Scientist: The target is a plastocyanin/azurin family copper binding protein from Campylobacterota: MKKRVSLLLATAAIAASVYAKDYVVVQKNKSFNPNHLKVKVGDRIIFKNDDGFAHNAFSDSEADEFDIGMQKPGQDVAVTMKKPGKVEVECAIHPNMHLTIEVEK

The starting binder is a nanobody: QLQLVESGGGLVQAGGSLRLSCTASGSFNFVGWFRQGPGKEREFVASINRRFGRTYYVDSVKGRFTISRDNAKNTLYLQMNSLKSEDTAVYYCAAYERVNGRLYRHWGKGTRVTVSS

Predicted complex (target, then binder):
Amino acid sequence: MKKRVSLLLATAAIAASVYAKDYVVVQKNKSFNPNHLKVKVGDRIIFKNDDGFAHNAFSDSEADEFDIGMQKPGQDVAVTMKKPGKVEVECAIHPNMHLTIEVEK
Amino acid sequence: QLQLVESGGGLVQAGGSLRLSCTASGSFNFVGWFRQGPGKEREFVASINRRFGRTYYVDSVKGRFTISRDNAKNTLYLQMNSLKSEDTAVYYCAAYERVNGRLYRHWGKGTRVTVSS
């Protein structure tokens, strides 16, 4: 009866050998830099506050919803992209700041 | 037509309280409250996160102001306690909607708050 246990459990790792990439987005002078990115599902966006005042980054996009919270000067916060699609990012504190992320499979 | 309508402003003495309301006439995602004092740029006051309900405040209002929302009434609130003369401003609510994958930010017409000493 033990010989009928499938070996299928051993093969699941073959397709998962892709390294996730980190992309730094600098928040300075009330701007995201870069303000446009192309990334893949599983990649991380690192929001780096390089201003002397607080920032935020949030998305209400269907592809990836997130809010990194209040981001003090010098605070880095990472977000992992989980779904393919177009992600529009804004700062809740400074309404003219925006970033577009295109997330590919 | 989709609108944001603020109310609850008025004249109040320092140390007093006001509660501001912002009612949306359509389907919006609220961002928060902003204010514009005489001769100043519009500045952030408070926000509330859509998904987690997490709140953020500018330092000058922490401990005095409380943002909240009522999804059933499609209304955003700002409870303003221990008011100071520097809180005198026109207060705006902000929201956004998504159209064809793009975010559009919307502002109300504003409600005036005057704090006298």

What is the site like?

Colleague: It is mostly loops. The target offers acidic D60, E65 and D67, with E88 and E90 on a strand, and nonpolar F58, M70, A92, I93 and P95. Numbering is sequential along each chain, with no antibody scheme. All structures and binding effects here are computed rather than measured, and may be mistaken. The starting nanobody, our first reference, has no reliably modelled placement.

Scientist: What does N49K/Y56W do, in and beside the binder's CDR2?

Colleague: It gives a poorer predicted binder. It adds a positive charge and a larger ring, but neither version docks convincingly, so contacts cannot explain the drop.

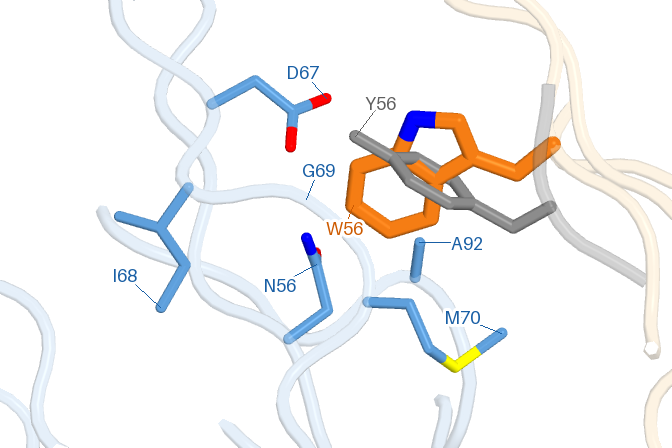
Binder Y56W with target N56, D67, G69 and M70, showing the old side chain in gray, the new in orange and target residues in blue. Each close-up shows one of several predicted models, with close polar atoms joined by dashes; a bond that most other predictions lack is treated as absent in the text.

Scientist: And R98S, in CDR3?

Colleague: It is predicted to be tolerated, without gain. A long cation becomes small and neutral, and the placement stays uncertain.

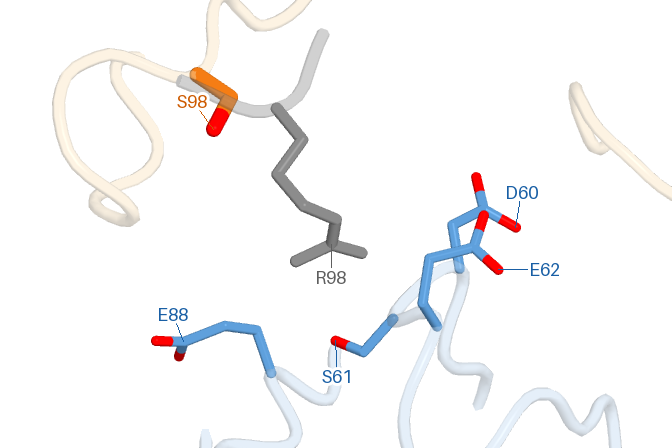
Binder R98S with target D60, S61, E62 and E88.

Scientist: What about R51K/L103A, in CDR2 and CDR3?

Colleague: Predicted affinity is about the same. A pose does emerge, with K51 lying against target D60 and forming a salt bridge to E65, while A103 grazes target E90. The reference stays.

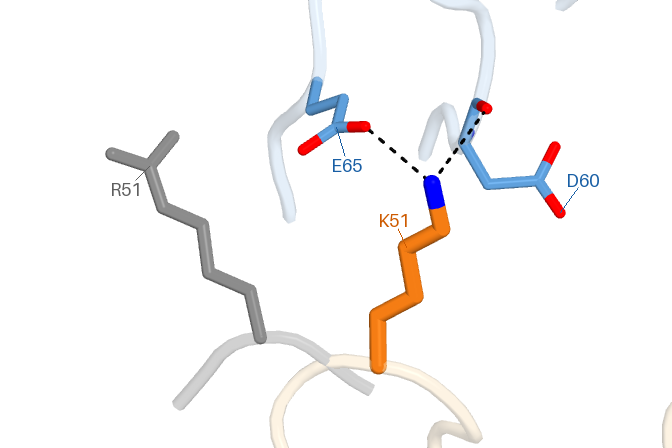
Binder R51K with target D60 and E65.

Scientist: How does N49Y/R105H fare, in those same loops?

Colleague: It scores about level with the reference. Both positions gain rings, but there is no dependable pose to interpret, and neither substitution is kept.

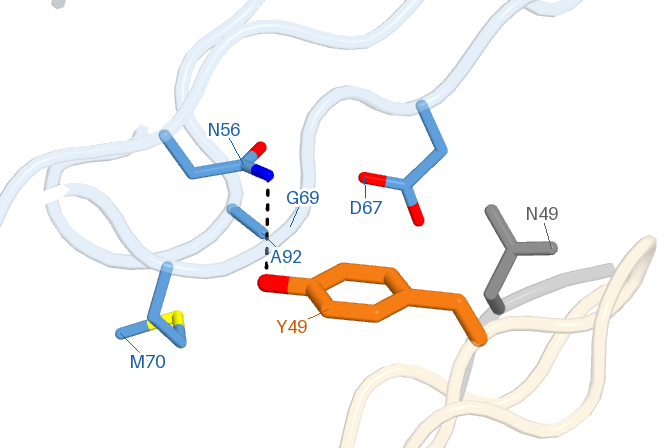
Binder N49Y with target N56, D67, G69, M70 and A92.

Scientist: And G53D/Y96R?

Colleague: This design is a better predicted binder and becomes the reference. It has a defined pose, where R96 in CDR3 rests on target F58 and forms salt bridges with D60 and E90. D53 in CDR2 makes no lasting contact. Pairing arginine with two carboxylates is a plausible explanation, though the substitutions are not tested separately.

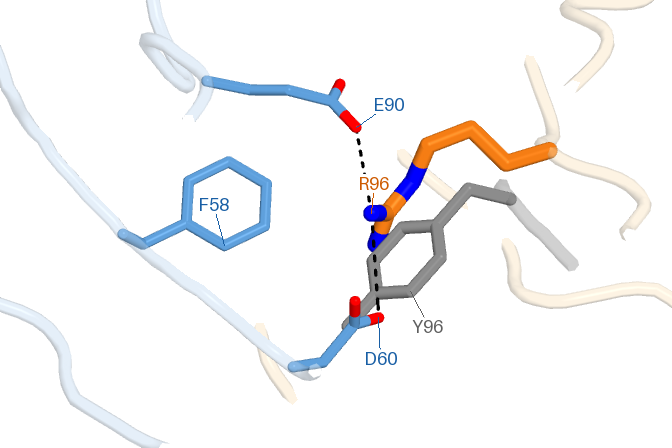
Binder Y96R with target F58, D60 and E90.

Scientist: What happens with Y56R/R98E?

Colleague: Predicted affinity is lower. In the reference, Y56 hydrogen bonds to target D67 and lies against G69 and M70, while R98 brushes target D60 and E88. The new design has no reliable pose. Losing the ring, placing an acid near acids, or both could be responsible.

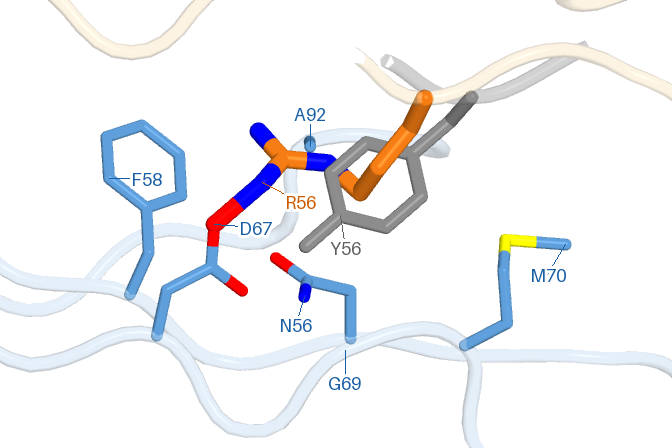
Binder Y56R with target F58, D67, G69, M70 and A92.

Scientist: And R51H alone?

Colleague: It is predicted to be advantageous and is carried forward. Arginine forms a salt bridge with target E65, whereas histidine hydrogen bonds to E65 and fits against both it and D60. This suggests that fit and hydrogen bonding can matter more here than a full positive charge.

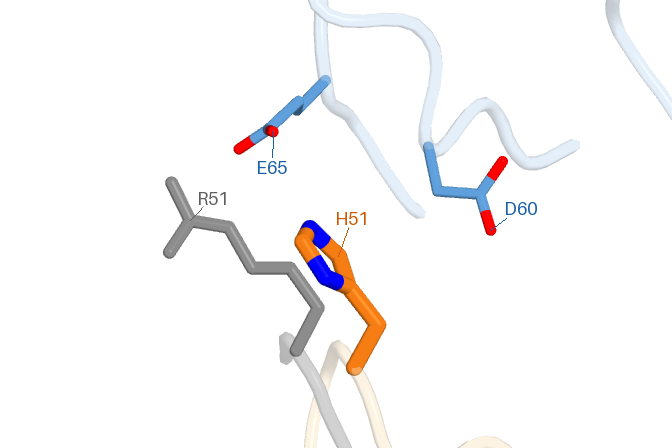
Binder R51H with target D60 and E65.

Scientist: What does R98E do by itself?

Colleague: It scores below the reference. R98 now has a salt bridge to target D60, and glutamate finds no stable partner, probably because like charges repel. Binder L103 gains contact with target E88, which does not make up the loss.

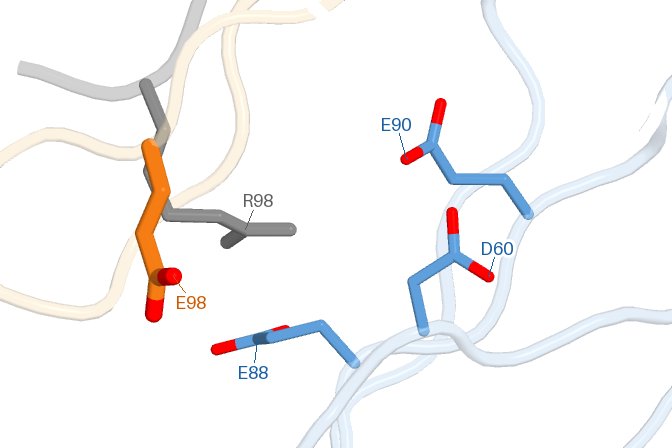
Binder R98E with target D60, E88 and E90.

Scientist: How about N49W/R105M?

Colleague: The pair is predicted to be damaging. N49 only skims target F58 and D67, but R105 pairs with target E90, rests on P95 and hydrogen bonds to that proline's backbone. With the substitutions, the pose becomes uncertain. Methionine cannot supply the salt bridge, and tryptophan may be too bulky.

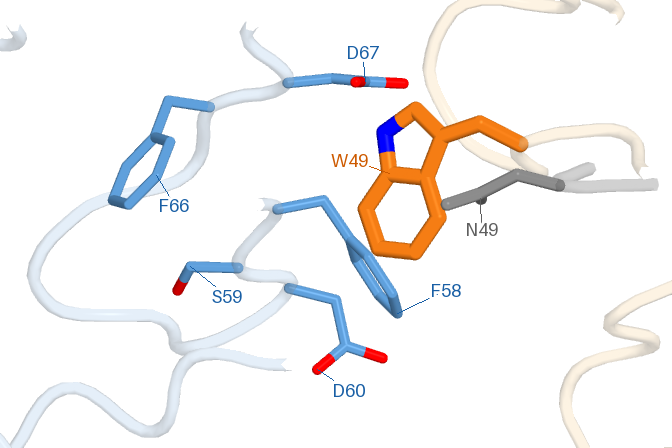
Binder N49W with target F58, S59, D60, F66 and D67.

Scientist: And Y56D/R96H?

Colleague: Predicted affinity is far lower, and no convincing placement remains. Y56 normally hydrogen bonds to target D67 and covers G69, M70 and A92, while R96 links target D60 and E90. Aspartate may repel D67, and mostly neutral histidine is probably a poor partner for two acids.

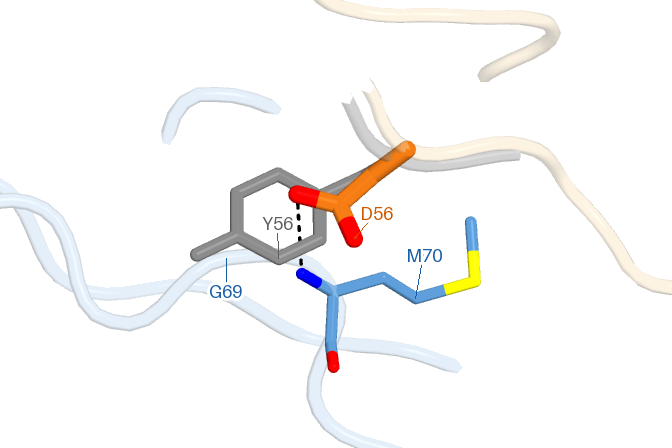
Binder Y56D with target G69 and M70, the old binder overlaid on the new pose.

Scientist: What comes of R98K/R105W?

Colleague: It scores above the reference and replaces it. K98 preserves the salt bridge to target D60. W105 gives up the one to target E90 but keeps the packing and backbone hydrogen bond at P95, and aromatic rings generally sit well against proline. Elsewhere, binder F30 gains contact with target F58 and A92, and binder F52 with target D60. Either substitution could underlie the gain.

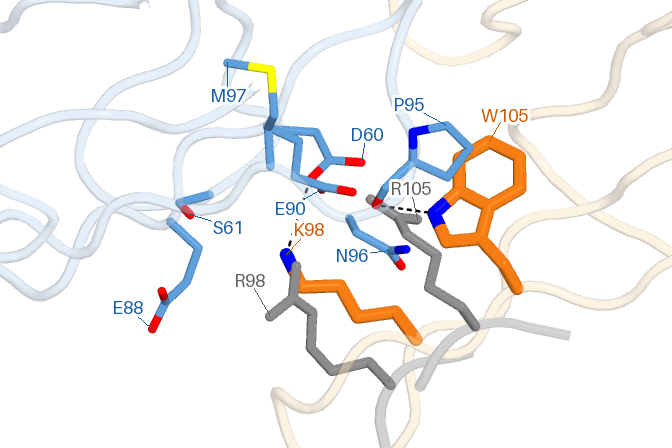
Binder R98K/R105W with target D60, E88, E90, P95 and N96.

Scientist: And F30I/H51Y, in CDR1 and CDR2?

Colleague: That is a poorer predicted binder. I30 loses the phenylalanine's contacts with target F58 and A92. Y51 still hydrogen bonds to target E65, but neither it nor binder F52 now lies against target D60. The lost packing seems to outweigh a new hydrogen bond from binder N49 to target D67.

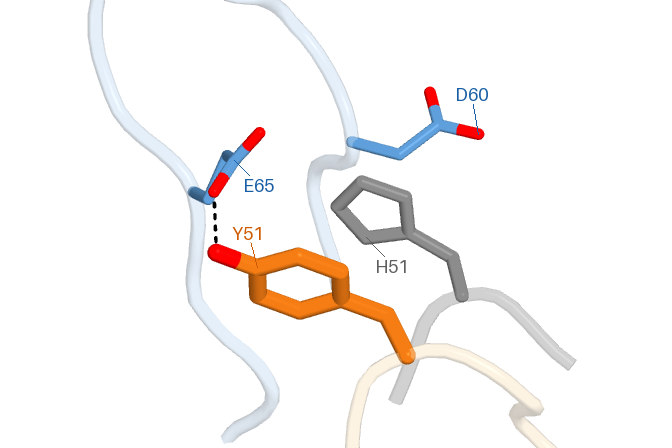
Binder H51Y with target D60 and E65.

Scientist: What about N49L/L103A?

Colleague: It is predicted to be tolerated, and the reference stands. L49 meets target F58 more fully than asparagine does, while A103 loses most of leucine's contact with target E90 and H98. Binder N29 gains a hydrogen bond to target D60, but binder F30 leaves target F58 and binder F52 leaves D60. These changes may cancel.

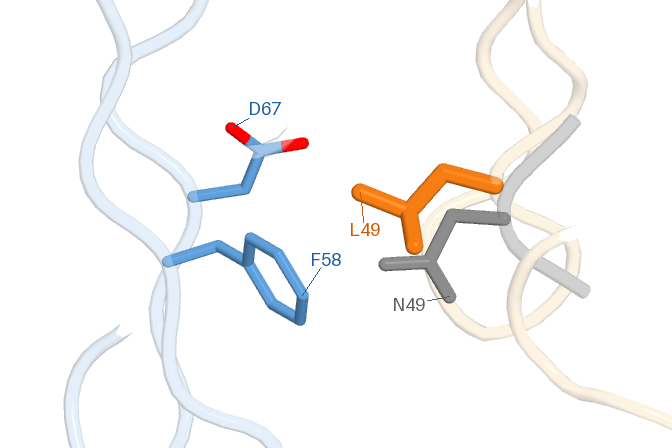
Binder N49L with target F58 and D67.

Scientist: How does R54H/R96K compare?

Colleague: It scores far below the reference, with no trustworthy pose. R54 in CDR2 ordinarily forms a salt bridge with target D67, and R96 spans target D60 and E90. Histidine largely gives up the charge, while lysine keeps it but lacks arginine's broad, flat hydrogen bonding group. Either loss could matter.

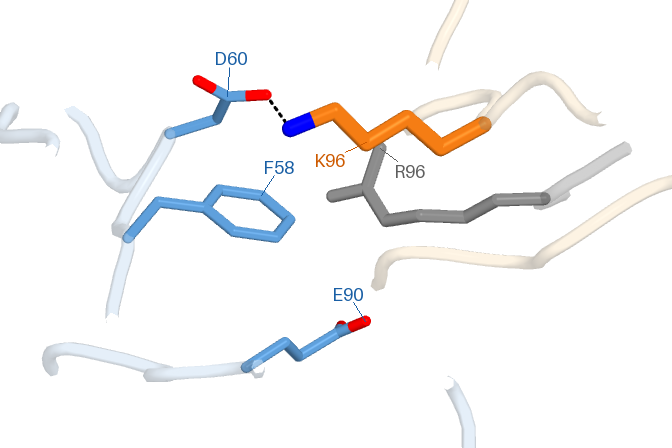
Binder R96K with target F58, D60 and E90.

Scientist: And F52G/L103Y?

Colleague: This is a much poorer predicted binder. F52 in CDR2 nestles among target F58 to D60 and E65 to D67, and L103 rests on target E90 and H98. The new design cannot be placed reliably. Glycine removes the ring and may loosen the loop, although the larger tyrosine could also contribute.

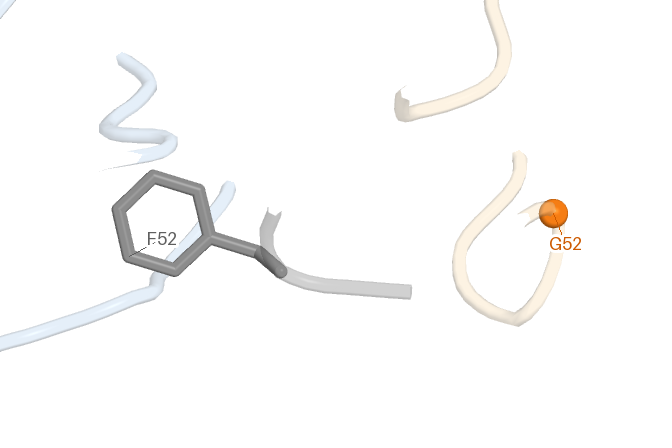
Binder F52G, the old binder overlaid on the new pose, with no target residue near enough to draw.

Scientist: What does N49F/R54K do?

Colleague: It is predicted to be severely damaging. The pose shifts, and F49 reaches target N56, D67, G69 and A92, while K54 loses arginine's salt bridge to D67. Binder R50 gains a salt bridge to target D60, and binder W105 a hydrogen bond to target E90. However, F30 leaves target F58, and H51 loses its packing on target D60 and its hydrogen bond to E65. The new contacts apparently displace more useful ones.

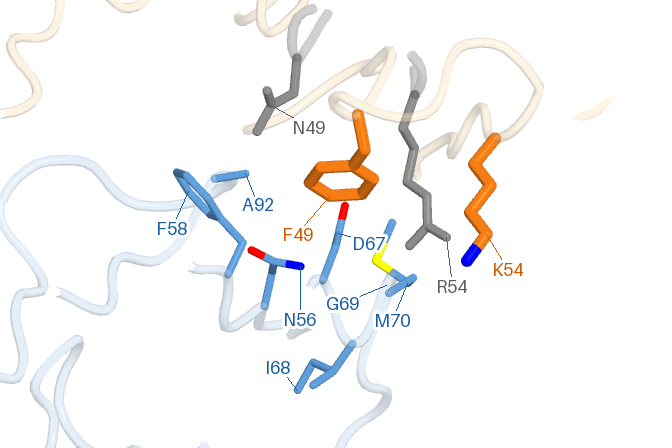
Binder N49F/R54K with target N56, F58, D67, G69 and A92.

Scientist: And F30Y/N49D?

Colleague: Predicted affinity is much lower, and the placement becomes doubtful. Tyrosine adds a hydroxyl where F30 meets nonpolar target F58 and A92. Aspartate puts a negative charge where N49 skims F58, within an acidic site. Both are plausible liabilities.

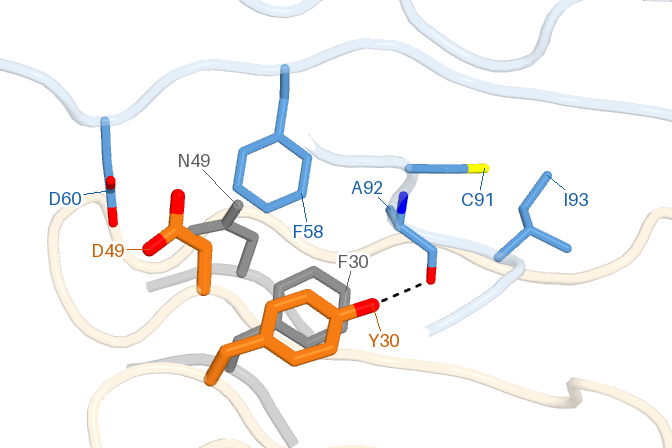
Binder F30Y/N49D with target F58, D60, C91, A92 and I93.

Scientist: What about R96G/L103R?

Colleague: Predicted affinity is higher, making this the reference. G96 has no persistent contact, but R103, replacing the leucine against target E90 and H98, takes over the salt bridges to D60 and E90. Binder R102 now meets target H98. The arginine's job seems to move along CDR3, which may explain why R96 is dispensable here although the designs with H96 or K96 fare badly.

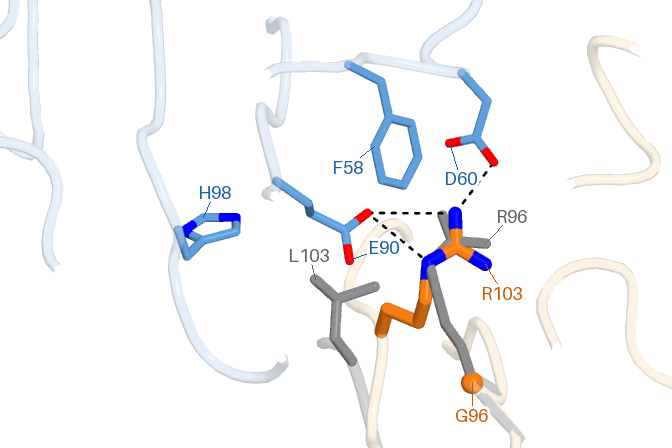
Binder R96G/L103R with target F58, D60, E90 and H98.

Scientist: And F52N?

Colleague: It scores far below the reference. Asparagine holds none of the ring's contacts. Binder F30 also loses target F58 and A92, and binder R54 loses its salt bridge to target D67, although Y56 gains contact with target G69. This single substitution suggests that F52 both packs and holds its neighbours in place.

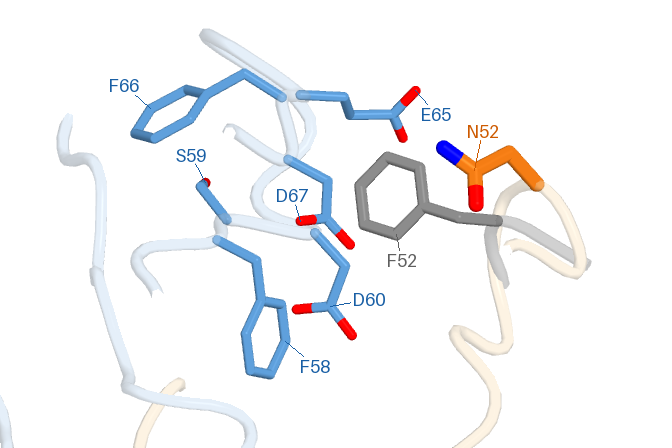
Binder F52N with target F58, S59, D60, E65, F66 and D67.

Scientist: Which design is best overall?

Colleague: The one carrying R51H/G53D/Y96G/R98K/L103R/R105W. It is a far better predicted binder than the start, with moderate confidence in its modelled interface: QLQLVESGGGLVQAGGSLRLSCTASGSFNFVGWFRQGPGKEREFVASINRHFDRTYYVDSVKGRFTISRDNAKNTLYLQMNSLKSEDTAVYYCAAGEKVNGRRYWHWGKGTRVTVSS

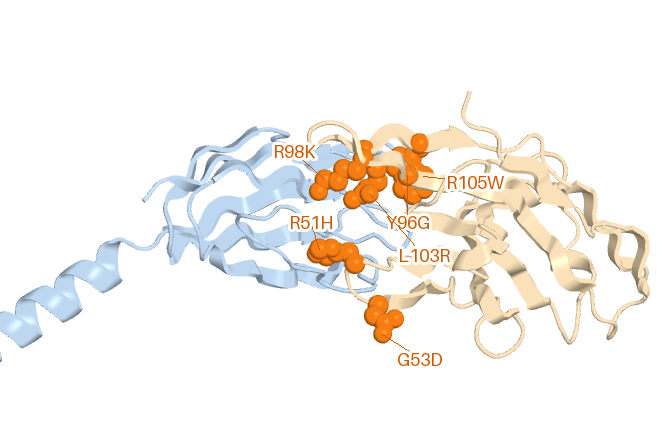
The whole final complex, with the target pale blue, the binder pale orange and side chains that differ from the start as orange spheres.

Scientist: So what does this target want from a binder?

Colleague: The predictions favor aromatic packing combined with partners for the target's acids. Binder F52 has the clearest support, lying across the target loop around F58 and F66. F30 covers target F58 and A92, Y56 meets target M70 and A92 and hydrogen bonds to D67, and W105 rests on target P95.

Among the acids, target D60 and E90 favor an arginine, supplied from binder position 96 or, in the best design, 103. Arginine or lysine at binder position 98 also suits D60. Binder R54 pairs with target D67, and histidine at binder position 51 suits target E65. Untested binder positions complete the modelled interface: F34 and W107 on target P95, F44 on target I93, R102 on target H98, and E41 paired with target K30.

The predictions argue against a small or polar residue at binder position 52 and an acid at 98. Less directly, since the evidence comes from paired substitutions, they discourage replacing F30, R54 or Y56, putting a charge or a large ring at 49 once the pose is defined, and removing the arginine between target D60 and E90 without supplying another.